The site on this target poses a mixed chemical problem. A helix offers the greasy side chains L55, F56, F58 and M59, with polar N60 and acidic D63 close behind. Beside it lie a strand with L75, V76 and S77, and a stretch holding R79, G80, L81 and H82. A binder must cover oily surface without leaving the polar groups and charges around it poorly matched.

The target is a nucleotidyltransferase family protein from an unclassified Lentisphaerota bacterium, and the binder is a 70-residue minibinder. Every structure and every verdict on binding here is computed; none has been measured in a laboratory.

Target sequence: MPQLNRLTKLSNAIRQMARRHNVAKVYVFGSCARGEENAESDIDILVEPNDQASLFDFMNLQDDLENLLQSKVDLVSKRGLHPYIKDDILKEAIEL
Starting binder: QDREEELVELFRELVDRAEERGYTPETVARALASFDPELFEEIFEAVRNRPERNDFAREVLAEMEYYASQ

In silico complex, binder last:
Amino acid sequence: MPQLNRLTKLSNAIRQMARRHNVAKVYVFGSCARGEENAESDIDILVEPNDQASLFDFMNLQDDLENLLQSKVDLVSKRGLHPYIKDDILKEAIEL
Amino acid sequence: QDREEELVELFRELVDRAEERGYTPETVARALASFDPELFEEIFEAVRNRPERNDFAREVLAEMEYYASQ
Repeated sequence: MPQLNRLTKLSNAIRQMARRHNVAKVYVFGSCARGEENAESDIDILVEPNDQASLFDFMNLQDDLENLLQSKVDLVSKRGLHPYIKDDILKEAIEL
Repeated sequence: QDREEELVELFRELVDRAEERGYTPETVARALASFDPELFEEIFEAVRNRPERNDFAREVLAEMEYYASQ
């Protein structure tokens, strides 16, 4: 689980980046959370924006995370989770 | 009318930025829908009937249309 360990060690920096972009909570999910990633895997990040967040906050956070992690990041907002997949994602998500 | 033009400009800025970063049209449409479904619908209604010459933007709109129909 090298990416999960790395994300955990960077969790304070990740949370600070998120707070600057009006994001209250950050989770990892998908292959990184399950320990199934390979070198080509995207890092799946779930976020909970606060009421002040804008679309540009979302896009800017994605850019900052990719720069920090040197990996492609797929950012997903909790607001937009479809009910069909929400439970599956939340079951595996690990709060950073 | 001013709101509609603001939404069209927002769409084009978002699409241009996403294309520059190498995102696929599907990823852009899903990110927009995931972030704010109401804004997604407002943008979709504002841009769906306008001609768009940019190929990437047209593909994003097509993905938005698919996603909106679900």

The starting binder is the first running best. Its modelled placement on the target is not trustworthy, so its contacts can't be listed at the outset.

## Trial 1: two positions on helix 1

Q: Binder residues E13 and R21 both sit on helix 1, with no reliable contacts to report. Would E13→M + R21→T leave the binder binding the target any differently from the running best?

A: No, the prediction is essentially no difference. The running best stays. M13 and T21 have no dependable placement either, so the contacts can't say why removing two charges matters so little.

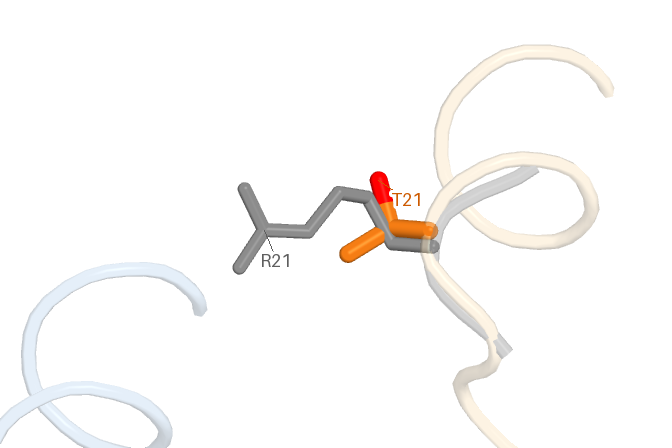
R21→T, with the old side chain gray and the new one orange, the old binder laid onto the new pose; no target residue (these would be blue) is close enough to be drawn. Dashes in these pictures mark polar contacts in a single prediction; the description keeps to bonds found in a majority of the models.

## Trial 2: helix 1 and helix 3

Q: R17 is on the binder's helix 1 and L39 on helix 3, and neither has a dependable partner on the target. Can you tell me, please, whether predicted binding gets worse or better with the R17→L + L39→K variant?

A: Most likely neither, so the mutations are not kept. One position loses a positive charge and the other gains one, but without a trustworthy pose the reason stays open.

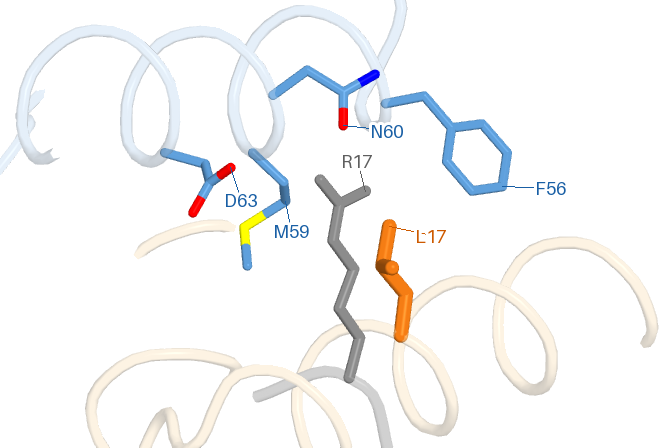
R17→L, with target residues F56, M59, N60 and D63.

## Trial 3: an acid on helix 1

Q: E19, on the binder's helix 1, has no known contact. Assume E19→D were introduced. Is binding to the target predicted to drop?

A: No, it's predicted to stay level, and E19 remains. The modelled D19 makes no lasting contact with the target. Both side chains are acidic, differing only in length, which may be why so little changes.

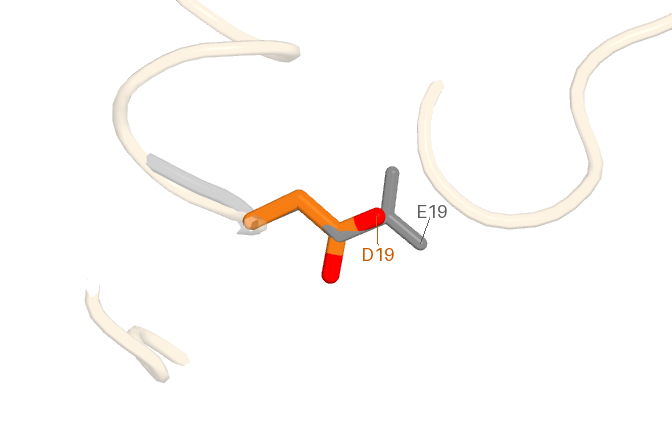
E19→D, the old binder laid onto the new pose; no target residue is close enough to be drawn.

## Trial 4: helix 3 alone

Q: L39 on the binder's helix 3 returns, this time by itself, and its contacts are still unknown. How is the predicted favourability of binding affected by L39→T?

A: It is unaffected, and the running best stands. T39 is smaller and more polar than leucine, yet the prediction doesn't respond. With no reliable pose, the contacts offer no explanation.

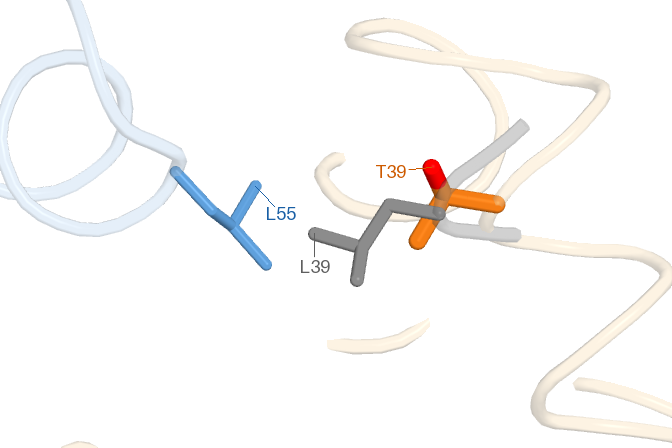
L39→T, with target residue L55.

## Trial 5: an aromatic on helix 2

Q: F35 is a large aromatic residue on the binder's helix 2, its partners not yet resolved. Is this binder improved by F35→S?

A: It appears not; binding is predicted to worsen, and F35 is retained. S35 has no dependable placement. A plausible reason is that small, polar serine gives up oily surface that this greasy site could use.

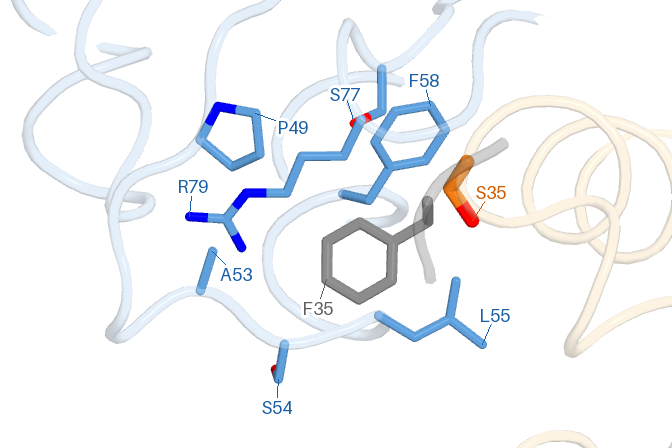
F35→S, with target residues P49, A53, S54, L55, F58, S77 and R79.

## Trial 6: a leucine on helix 1

Q: L14 lies on the binder's helix 1, again without a resolved contact. Would L14→K leave the binder binding the target any differently from the running best?

A: Yes, more weakly, by prediction, so leucine stays. K14 isn't reliably placed. Lysine swaps an oily side chain for a charged one, which probably suits a hydrophobic surface poorly.

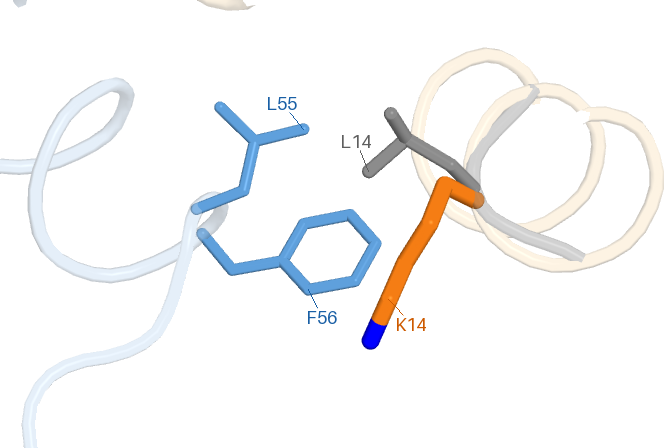
L14→K, the old binder laid onto the new pose, with target residues L55 and F56.

## Trial 7: R17 by itself

Q: R17 on the binder's helix 1 is now changed alone, its contacts still unsettled. Can you tell me, please, whether predicted binding gets worse or better with the R17→D variant?

A: Most likely neither, and R17 stays. Even reversing the charge leaves the prediction level. D17 has no trustworthy pose, so the contacts don't explain that tolerance.

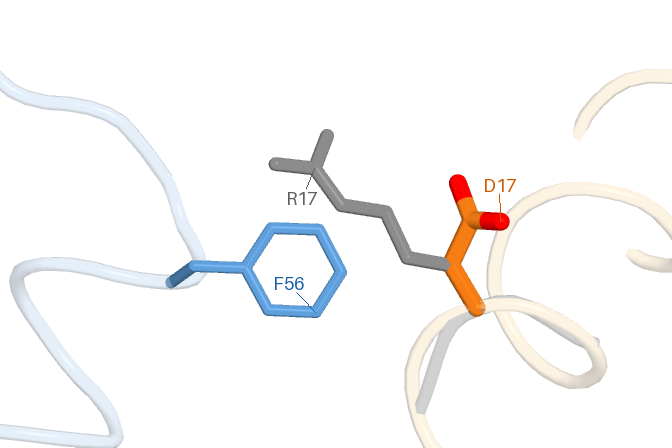
R17→D, the old binder laid onto the new pose, with target residue F56.

## Trial 8: a proline on helix 3

Q: P37 sits on the binder's helix 3, with no contact that can be relied on. Assume P37→V were introduced. Is binding to the target predicted to drop?

A: No, it's predicted to rise, and by a large margin. V37 is carried forward. The binder now has a credible pose, in which V37 shares a backbone-to-backbone hydrogen bond with target R79 and rests against G80 and H82. Proline's ring ties up its backbone nitrogen, so valine's freer backbone may be part of the reason.

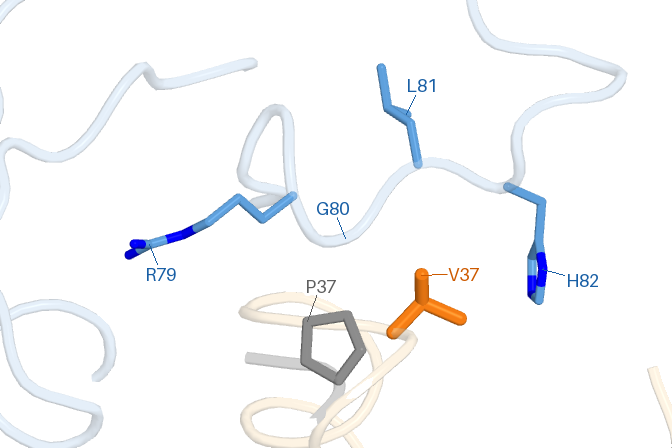
P37→V, with target residues R79, G80, L81 and H82.

## Trial 9: two loop residues

Q: In the new running best, two binder loop residues have clear roles. Y23 lies against target M59 and hydrogen-bonds to N60 and D63, while D36 lies against R79. How is the predicted favourability of binding affected by Y23→F + D36→T?

A: It goes down, sharply, and both mutations are dropped. The credible pose disappears. Phenylalanine lacks tyrosine's hydroxyl and threonine lacks aspartate's negative charge, so either loss might contribute; this pair can't separate them.

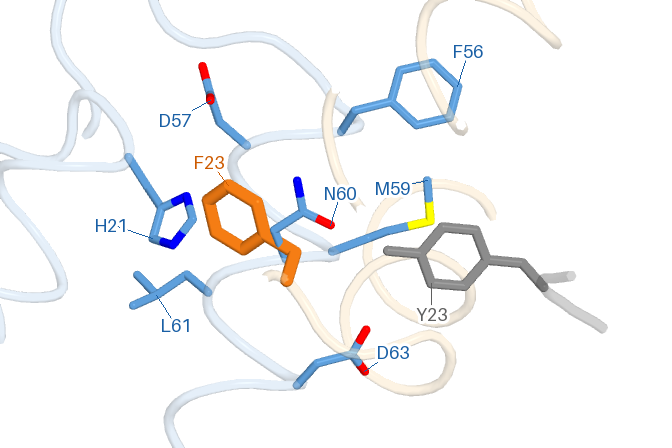
Y23→F, the variant laid onto the earlier design's pose, with target residues H21, F56, D57, M59, N60, L61 and D63.

## Trial 10: R21 revisited

Q: R21, on the binder's helix 1, now has a visible role, lying against target F56. Is this binder improved by R21→Q?

A: It appears so, on prediction, and Q21 joins V37 in the running best. Yet Q21 makes only light contact with F56 and N60. The contacts alone don't explain the gain.

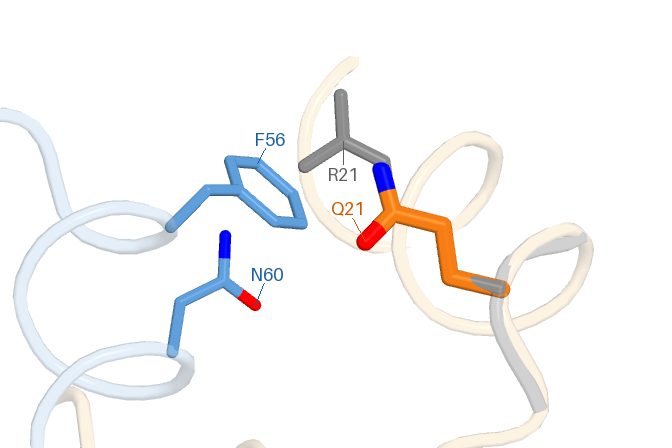
R21→Q, with target residues F56 and N60.

## Trial 11: helix 1 with helix 2

Q: Q21 on the binder's helix 1 grazes target F56 and N60, and L32 on helix 2 sits firmly against L55. Would Q21→I + L32→A leave the binder binding the target any differently from the running best?

A: Yes, far more weakly, by prediction, so neither is kept. I21 only grazes M59, and A32 only grazes L55. The whole pose shifts: A18 leaves F56, and Y23 loses its hydrogen bonds to N60 and D63. Alanine's smaller oily surface may be partly to blame, but the two mutations can't be separated.

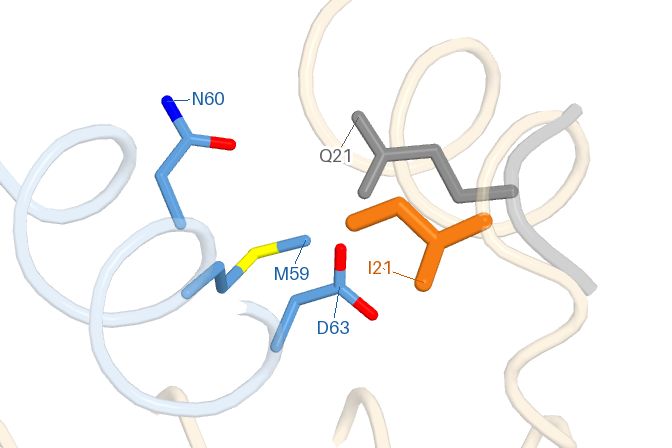
Q21→I, the old binder laid onto the new pose, with target residues M59, N60 and D63.

## Trial 12: a serine on helix 2

Q: S34, on the binder's helix 2, rests against target F58 and V76 and shares a backbone-to-backbone hydrogen bond with S77. Can you tell me, please, whether predicted binding gets worse or better with the S34→N variant?

A: Most likely neither, and S34 stays. N34 keeps those contacts and adds a side-chain hydrogen bond to the backbone of L75. Elsewhere, F35 gains contact with A53 but loses a backbone hydrogen bond with G80. Gains and losses may roughly cancel.

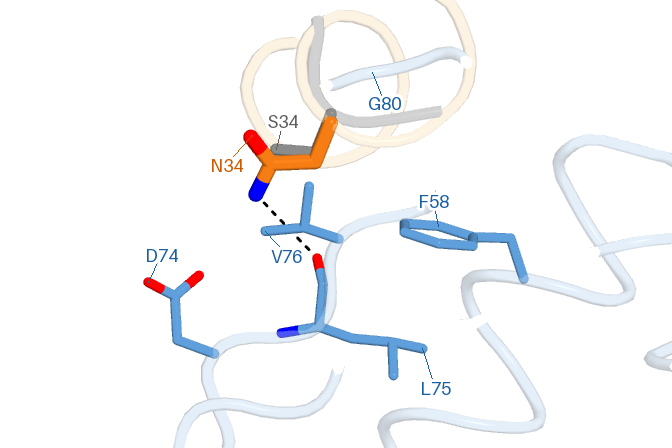
S34→N, with target residues F58, D74, L75, V76 and G80.

## Trial 13: L14 with A33

Q: L14, on the binder's helix 1, packs against target L55 and F56; A33, on helix 2, just brushes G80. Assume L14→I + A33→K were introduced. Is binding to the target predicted to drop?

A: No, it's predicted to rise, and both mutations are carried forward. I14 keeps the same two partners, and K33 lightly touches G80 and H82. Other contacts vanish: R30's salt bridge with D74, F35's backbone hydrogen bond with G80, and V37's packing on H82. The contacts therefore don't explain the gain, and neither mutation can claim it.

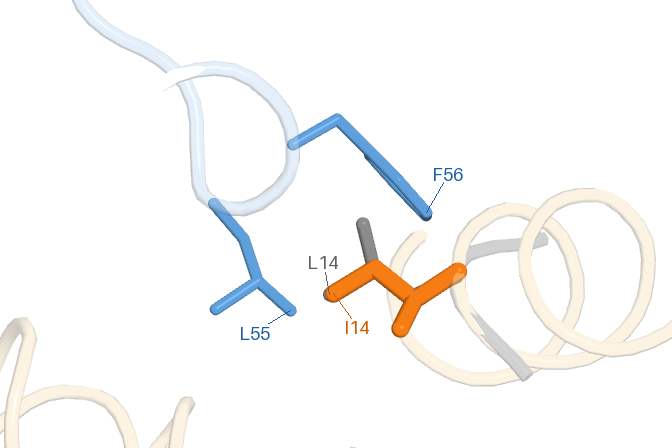
L14→I, with target residues L55 and F56.

## Trial 14: a larger side chain at 37

Q: V37, on the binder's helix 3, keeps its backbone-to-backbone hydrogen bond with target R79 and its packing on G80. How is the predicted favourability of binding affected by V37→I?

A: It is unaffected, so valine stays. I37 preserves both contacts and reaches H82 as well, while binder D36 forms a salt bridge with R79. These additions don't register in the prediction, perhaps because valine already supplies the oily contact needed.

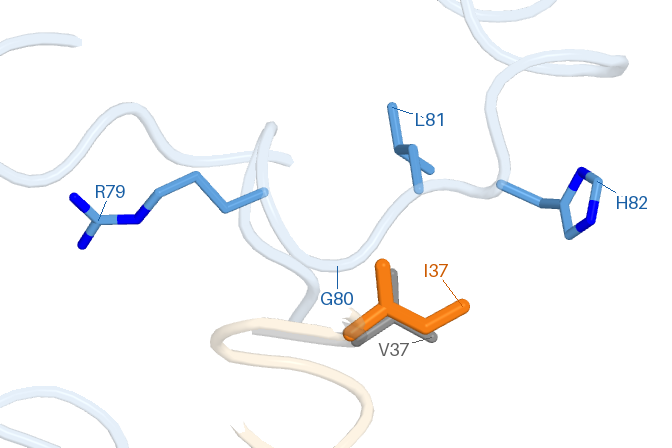
V37→I, with target residues R79, G80, L81 and H82.

## Trial 15: S34 in the newer background

Q: S34 on the binder's helix 2 still packs on target F58 and V76 and pairs through its backbone with S77. Is this binder improved by S34→N, now that I14 and K33 are present?

A: It appears not; nothing changes in the prediction, and serine is kept. N34 again adds a side-chain hydrogen bond to the backbone of L75. R30 regains its salt bridge with D74, but I14 loses its packing on F56, a possible offset.

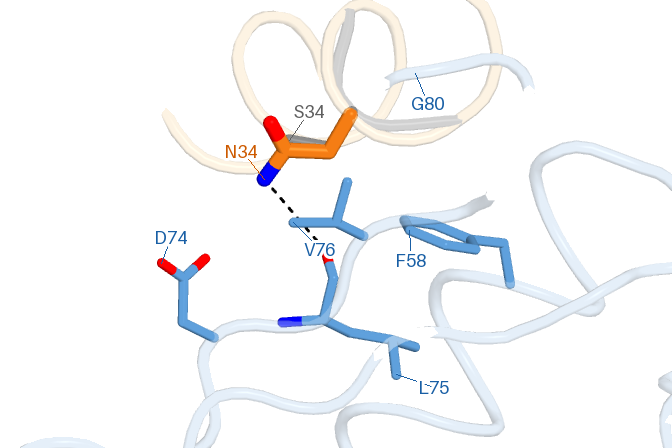
S34→N in the newer running best, with target residues F58, D74, L75, V76 and G80.

## Trial 16: Y23 by itself

Q: Y23, in a binder loop, packs on target M59 and hydrogen-bonds to N60 and D63. Would Y23→F alone leave the binder binding the target any differently from the running best?

A: No, essentially no differently, by prediction; Y23 stays. F23 gives up both hydrogen bonds but packs on F56 as well as M59, while I14 loses F56. The retained aromatic ring may compensate for the missing polar contacts.

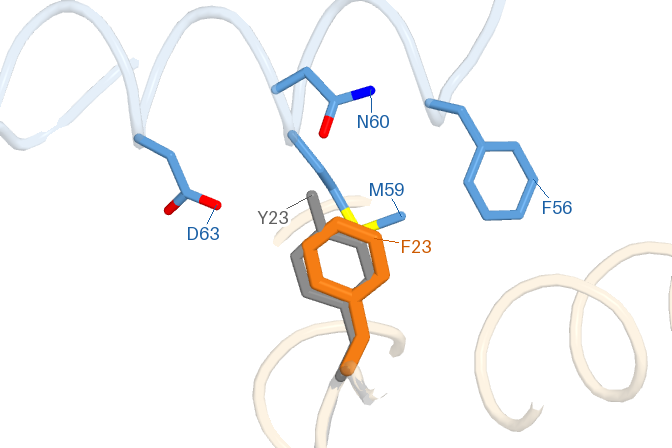
Y23→F, with target residues F56, M59, N60 and D63.

## Trial 17: leucine at 37

Q: V37 on the binder's helix 3 still bonds through its backbone to target R79 and packs on G80. Can you tell me, please, whether predicted binding gets worse or better with the V37→L variant?

A: Most likely neither, and V37 remains. L37 keeps both contacts and adds H82, and D36 again forms a salt bridge with R79. As with isoleucine, extra oily bulk seems to bring no predicted benefit.

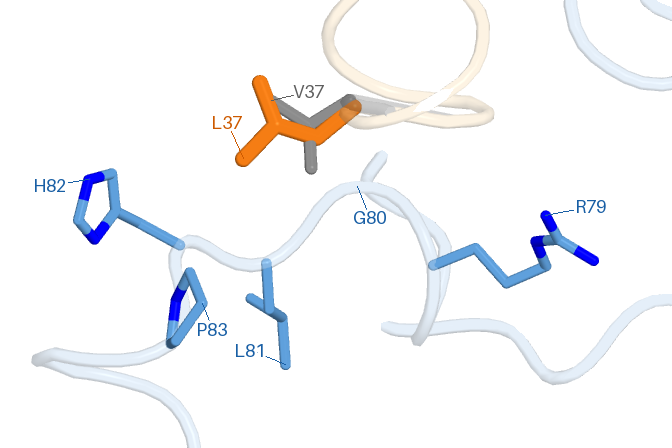
V37→L, with target residues R79, G80, L81, H82 and P83.

## Trial 18: a serine on helix 4

Q: S69, on the binder's helix 4, makes no lasting contact with the target. Assume S69→A were introduced. Is binding to the target predicted to drop?

A: No, it's predicted to stay level, and S69 is kept. A69 makes no lasting contact either, so a small change away from the interface plausibly has little to act on.

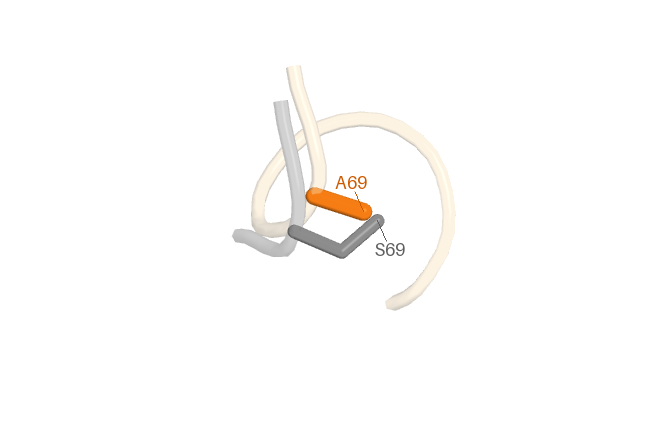
S69→A; no target residue is close enough to be drawn.

## The final design

The overall best is the running best from trial 13. It carries P37→V, R21→Q, L14→I and A33→K, and is predicted to bind far better than the start, with a confident modelled interface.

Final binder: QDREEELVELFREIVDRAEEQGYTPETVARALKSFDVELFEEIFEAVRNRPERNDFAREVLAEMEYYASQ

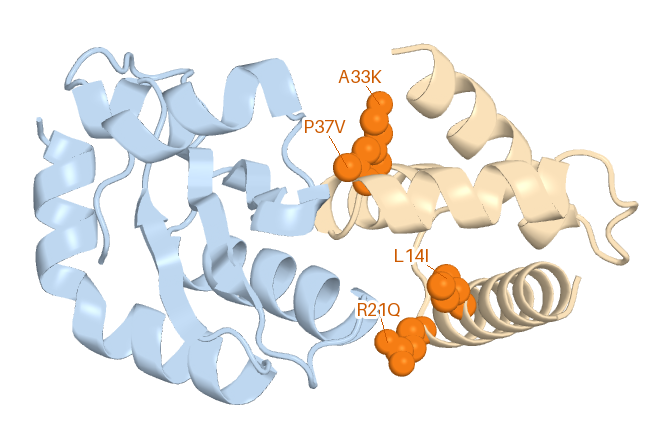
The whole final complex, target pale blue and binder pale orange, with the side chains that differ from the start as orange spheres.

## What this target wants from a binder

Q: Which binder positions carry the interface, and what does each need?

A: The predictions favor an oily core. F35 packs on P49, A53, S54, L55 and F58, and its replacement by serine is predicted to weaken binding. Position 14 faces L55 and F56: keep it hydrophobic, since lysine does worse, though isoleucine's own effect was never separated from A33→K. L32 covers L55, and shrinking it is a risk, though alanine was tried there only alongside Q21→I. A18 and A31 also pack on the helix but were never changed.

At position 37, valine, isoleucine and leucine are predicted to serve equally well, all keeping the backbone bond to R79; proline is the one to avoid. At position 23, an aromatic ring seems to matter more than tyrosine's hydroxyl. That points some suspicion at D36→T for the collapse in trial 9, but it was never tested alone, so keeping an acid near R79 is a cautious choice.

Position 34 accepts serine or asparagine. Glutamine is favored over arginine at 21, for reasons the contacts don't reveal. Position 17 looks tolerant, but it was tested only before a credible pose existed. Above all, avoid putting charge or small polar groups where the binder must cover the greasy helix, and don't assume that an added contact brings stronger predicted binding.